Scientist: The target is uridine kinase from Propionibacteriaceae: MACTVVLLAGPSGSGKSRLTRQLGVPQLRLDDFYRDGDDPGLPVIRSMVDWDDIASWSLDAAVTALCSLVEHGSARTPRYNLSTSRAEGTRPVITDGSPVILAEGIFAPDLLEPCRRAGLRVLPIWLDRSRDVNFVRRLRRDLHQHRKAPAVLVRRGLALRRSETAIRNRAVALGFQPCGMRRARADIGELLEQVGSRS

The starting nanobody, numbered sequentially along its chain, is: QVQLVESGGALVQPGGSLRLSCAASGFTSRNSIMRWYRQAPGKEREWVAGINQRTGEIKYEDSVKGRFTISRDDARNTVYLQMNSLKPEDTAVYYCAKFLFRNGKIVGMYWGQGTQVTVSS

Here is the predicted structure of the unmutated complex.
Amino acid sequence: MACTVVLLAGPSGSGKSRLTRQLGVPQLRLDDFYRDGDDPGLPVIRSMVDWDDIASWSLDAAVTALCSLVEHGSARTPRYNLSTSRAEGTRPVITDGSPVILAEGIFAPDLLEPCRRAGLRVLPIWLDRSRDVNFVRRLRRDLHQHRKAPAVLVRRGLALRRSETAIRNRAVALGFQPCGMRRARADIGELLEQVGSRS
Amino acid sequence: QVQLVESGGALVQPGGSLRLSCAASGFTSRNSIMRWYRQAPGKEREWVAGINQRTGEIKYEDSVKGRFTISRDDARNTVYLQMNSLKPEDTAVYYCAKFLFRNGKIVGMYWGQGTQVTVSS
């Protein structure tokens, strides 16, 4: 039975959480795969753990969990507590025969090549929002909070758009497909119907 | 105060071995991590190996796996780095560090003075 892993990335406010909830498919929480805060190999910068560095996160464990979900319909995953920076036990994740497994998180782009090398069928989606919408939303929030002068707020908003653009460009260079919510829903829906037609 | 003193650095030929020591004084907390770093001339300091003092868990940087071994002697409050099959690219000042943890966060970092390792024919 073919099962497709949907790797979902995108900027804050793009609707990733809403899409995840609305699809109702099995989900692997990528945040559960952070290394424990006292792991002796964690990357450190300026006396702090660098949680944005891939070395802070257990790539191989995430790939193994996805392989188990695809091959066996289940996996036991860590139950990571972000407040204590530790895994506190495990939990089962079960596909219930779903032709789609969703994996969303900051490191989703880093999973694409490893998942394909492991023989997994992958749909890599960057959930895009208009750059103007994200810029306007952040600017409106900053003006409402009166945090900075208007000119500074515009310059800060442009800088944040540039950072998000760099992150997006990296994901695209790795093979992620940018699309909006409607297209993402359609593409994933096609996977759900396609497998149902063939079984 | 926490003090860390490295020793054992020397000049060795390629393929040789050395054992570095890092003696700690000033506290005995096991809620800590001991790490080895190295810094080659003109390069940034890089992590080499670490050991969680509470759990005994050990990790190595990929380029030293299988050649370097970190170990400890709790009675002497000392951590070791056994370096085998040394290569010229291992030439660096080696530093010992101790990271203190509370609630999964680093609350203190302490560094030794460094010991020079030179691998040259």

All structures and binding outcomes here are computed predictions, not measurements.

What happens with I to F at position 51 plus I to L at position 106?

Colleague: Binder I51 grazes target P40, while I106 rests against target V44 and V49. The mutant ranks worse and has no reliable pose. Either swap could be responsible.

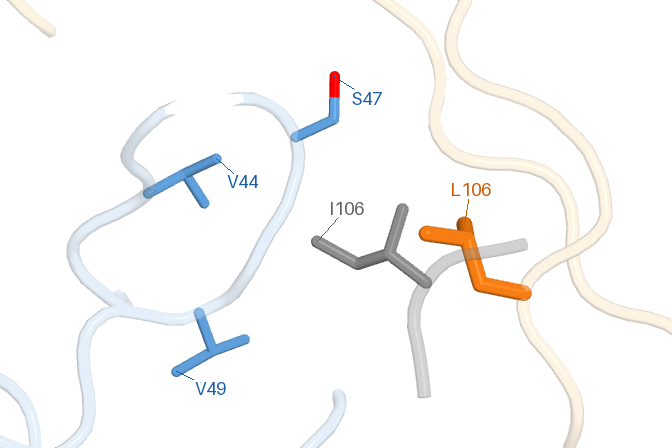
I to L at position 106, overlaid on the earlier pose near target V44, S47 and V49, with the old side chain gray, the new orange and target residues blue. Dashes in these pictures mark polar contacts in a single prediction; the text goes by what most predictions agree on, which may be fewer bonds.

Scientist: And F to R at position 99?

Colleague: F99, in CDR3, lies against target V44. The modelled interaction gets weaker, with no dependable pose. A charge probably suits this nonpolar contact poorly.

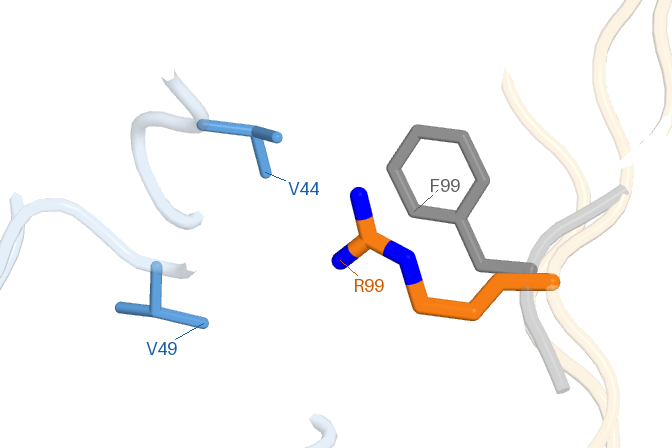
F to R at position 99, on the earlier pose beside target V44 and V49.

Scientist: What about N to G at position 52 with E to R at position 57?

Colleague: In CDR2, N52 hydrogen-bonds to the backbone and side chain of target D38. E57 touches target P40, near the like-charged D39. This ranks worse, and its placement is uncertain. Losing those bonds may outweigh any relief of repulsion, though the effects aren't separated.

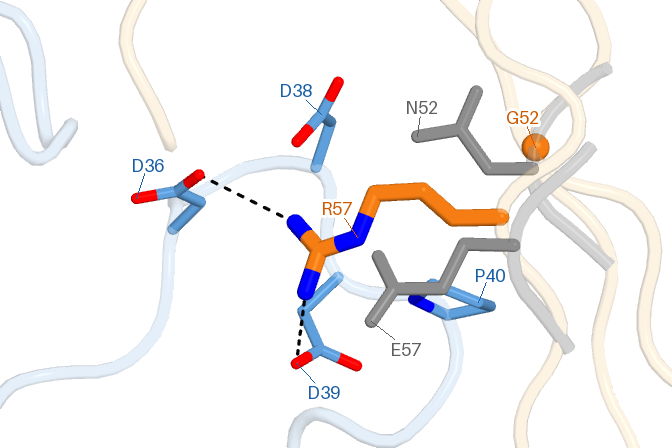
N to G at position 52 and E to R at position 57, near target D38, D39 and P40.

Scientist: How does K to Y at position 59 fare?

Colleague: K59 forms a salt bridge with target D39, touches P40 and sits near the target's positive R35. The mutant ranks worse, without a trustworthy pose, plausibly because tyrosine cannot keep the bridge.

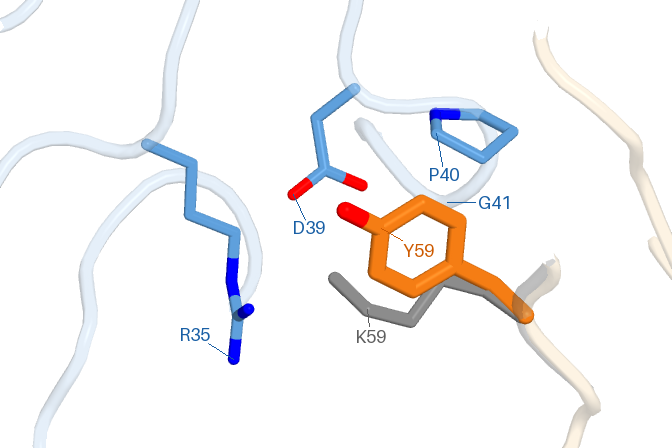
K to Y at position 59, on the earlier pose near target R35, D39 and P40.

Scientist: And N to K at position 52, alone?

Colleague: That replaces the amide bonded to target D38. The modelled interaction weakens, and no clear pose emerges. Asparagine's hydrogen-bonding geometry seems more useful here than an opposite charge.

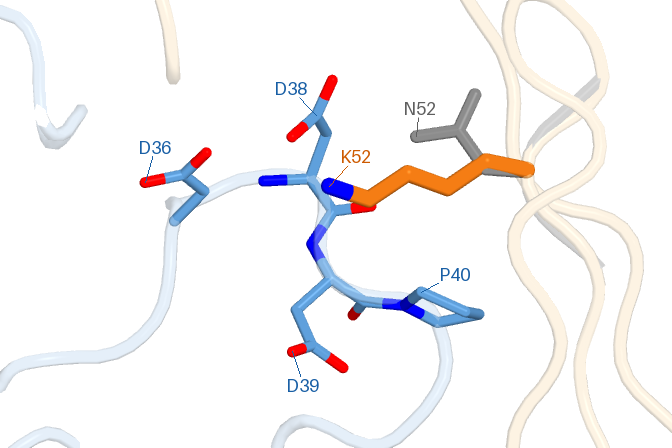
N to K at position 52, on the earlier pose near target D36, D38 and D39.

Scientist: What does M to L at position 109 do?

Colleague: M109 leans on target V44 and S47. The ranking is about the same, so the starting design remains the current lead. Leucine may offer similar nonpolar bulk, but its contacts are uncertain.

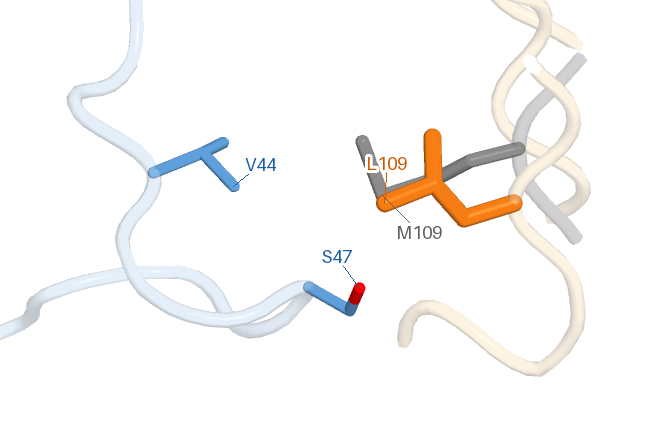
M to L at position 109, beside target V44 and S47.

Scientist: And G to N at position 104?

Colleague: G104, in CDR3, only brushes target G37, T84 and S85. The modelled interaction gets stronger, making this the current lead. N104 packs against target G37 and D38 and hydrogen-bonds to R86 and the S85 backbone. It apparently fills a polar gap between a target loop and strand.

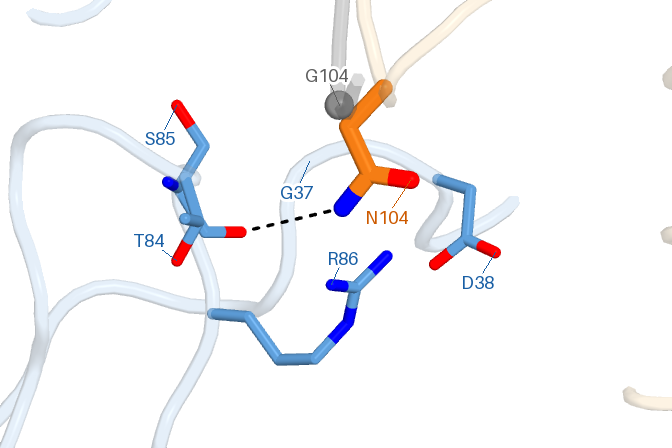
G to N at position 104, among target G37, D38, S85 and R86.

Scientist: What about F to L at position 99?

Colleague: This removes the ring against target V44. The mutant ranks better and is carried forward. L99 scarcely reaches V44, but binder I106 gains contact with target S47. Unlike arginine, leucine keeps the site nonpolar, and its smaller size may let CDR3 settle closer.

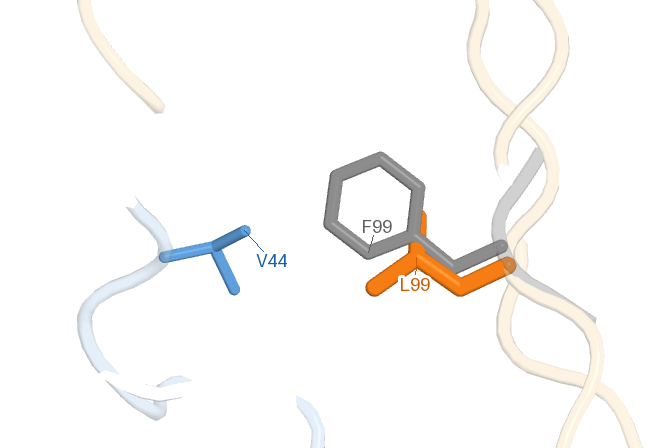
F to L at position 99, beside target V44.

Scientist: How about Q to G at position 53 with F to L at position 101?

Colleague: Q53, in CDR2, has no persistent target contact, and F101, in CDR3, rests on target D38. The pair ranks far worse, with no reliable pose. Glycine might loosen CDR2, but this mutant alone cannot assign blame.

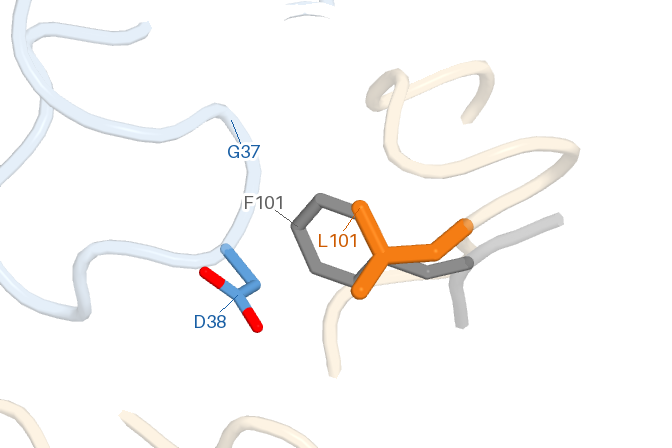
F to L at position 101, near target G37 and D38.

Scientist: And G to R at position 50?

Colleague: G50, in CDR2, lightly touches target P40. The modelled interaction gets far weaker, and the pose is unresolved. There is probably no room for a long side chain.

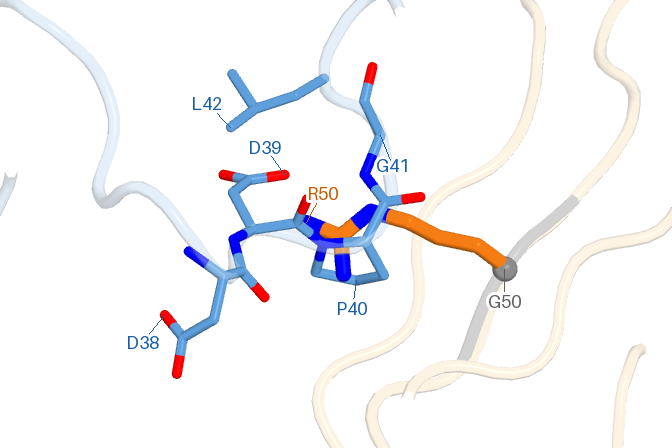
G to R at position 50, on the earlier pose near target D39, P40 and G41.

Scientist: What about Q to S at position 53 with F to L at position 101?

Colleague: Again, Q53 lacks a steady partner and F101 meets target D38. This ranks better and becomes the current lead. L101 keeps that contact, and binder K105 gains a hydrogen bond to the target S83 backbone. Only position 53 distinguishes this from the glycine pair, yet S53 makes no lasting contact, so loop shape may explain the difference. Neither swap alone can be credited with the gain.

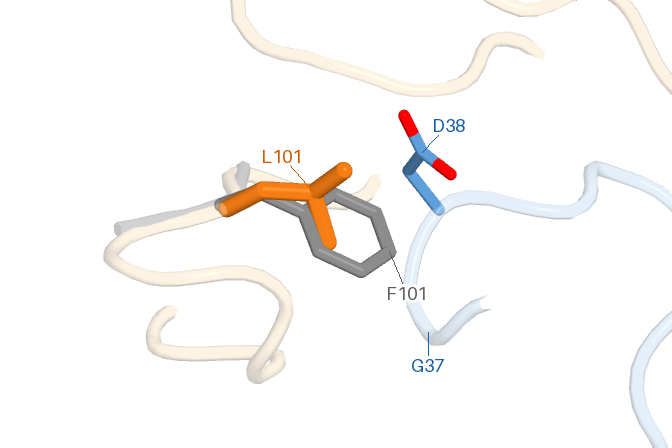
F to L at position 101, near target G37 and D38.

Scientist: And K to F at position 105?

Colleague: K105 makes that bond to target S83. The ranking holds roughly level, and lysine stays. F105 lies against target S85, perhaps trading the bond for comparable packing.

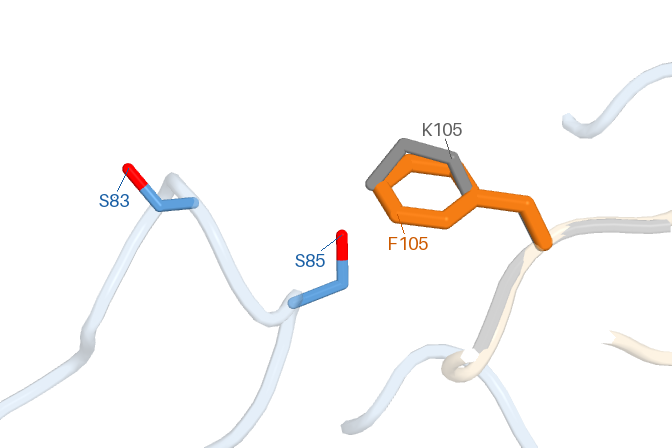
K to F at position 105, beside target S83 and S85.

Scientist: What does N to S at position 104 do?

Colleague: In the current lead, N104 contacts target G37 and D38 and bonds to the S85 backbone. The modelled interaction gets weaker. Serine keeps only the G37 contact, and binder K105 loses its bond to target S83. Like glycine, serine seems too short to span the gap.

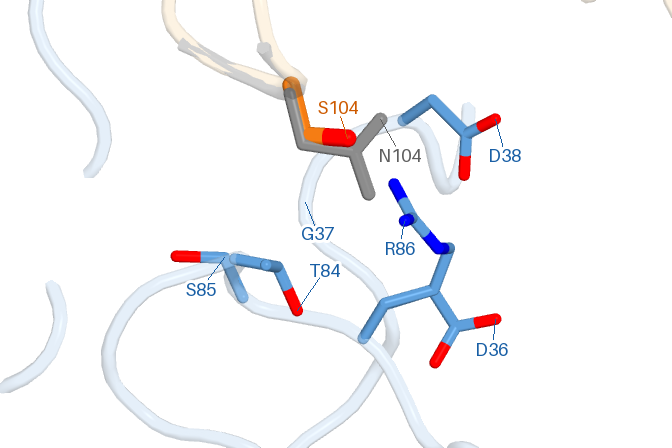
N to S at position 104, among target G37, D38 and S85.

Scientist: And G to Y at position 50?

Colleague: G50 still just reaches target P40. This mutant ranks far worse and cannot be placed reliably. With both tyrosine and arginine faring badly, crowding is a likelier cause than charge.

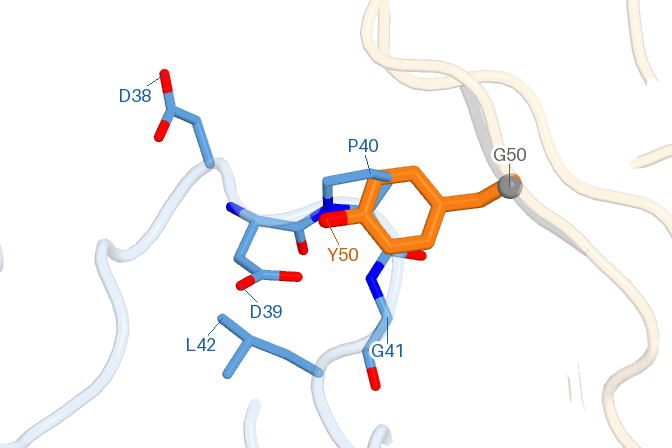
G to Y at position 50, on the earlier pose near target D39, P40 and G41.

Scientist: How about I to L at both positions 33 and 58?

Colleague: I33, in CDR1, sits against target D38 and P40, while I58 skims P40. The modelled interaction becomes far weaker. L33 keeps P40 but loses D38, L58 still skims P40, and binder K105 loses its bond to target S83. That suggests isoleucine's branching matters at 33, although the swap isn't isolated.

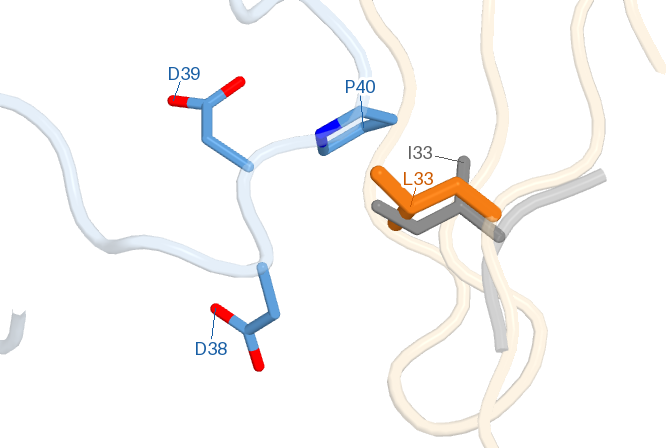
I to L at position 33, near target D38, D39 and P40.

Scientist: And I to R at position 58?

Colleague: I58, in CDR2, has only that glancing contact with target P40. The ranking is essentially unchanged, so isoleucine stays. Arginine touches just as lightly, suggesting this side chain contributes little.

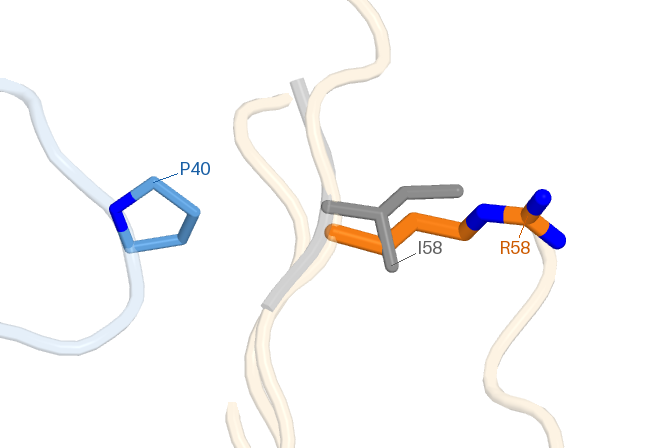
I to R at position 58, beside target P40.

Scientist: Which design ranks best overall?

Colleague: The one combining Q to S at position 53, F to L at positions 99 and 101, and G to N at position 104. It ranks far better than the start, with moderate confidence in its predicted interface.

Its sequence is: QVQLVESGGALVQPGGSLRLSCAASGFTSRNSIMRWYRQAPGKEREWVAGINSRTGEIKYEDSVKGRFTISRDDARNTVYLQMNSLKPEDTAVYYCAKLLLRNNKIVGMYWGQGTQVTVSS

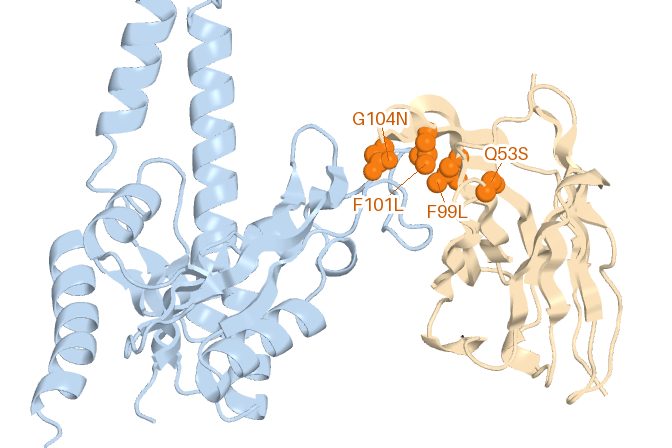
The final complex, with the target pale blue, the binder pale orange and side chains that differ from the start as orange spheres.

Scientist: So what does this target want from a binder?

Colleague: The predictions favor polar and positive partners for its acidic loop: binder N52 and R54 for target D38, and K59 for target D39. Binder I33 and L101 pack against D38, framework W47 meets target G41, and the binder's R35 bonds to the backbone of target P40 and L42.

In CDR3, they favor an amide at 104 that reaches the target S85 backbone, nonpolar I106 and M109 against target V44 and S47, and leucine at 99. Positions 58 and 105 appear more tolerant. They disfavor bulk at 50, arginine at 99, and giving up N52 or K59. Glycine at 53 also looks best avoided, at least alongside L101, as does, less certainly, leucine at 33.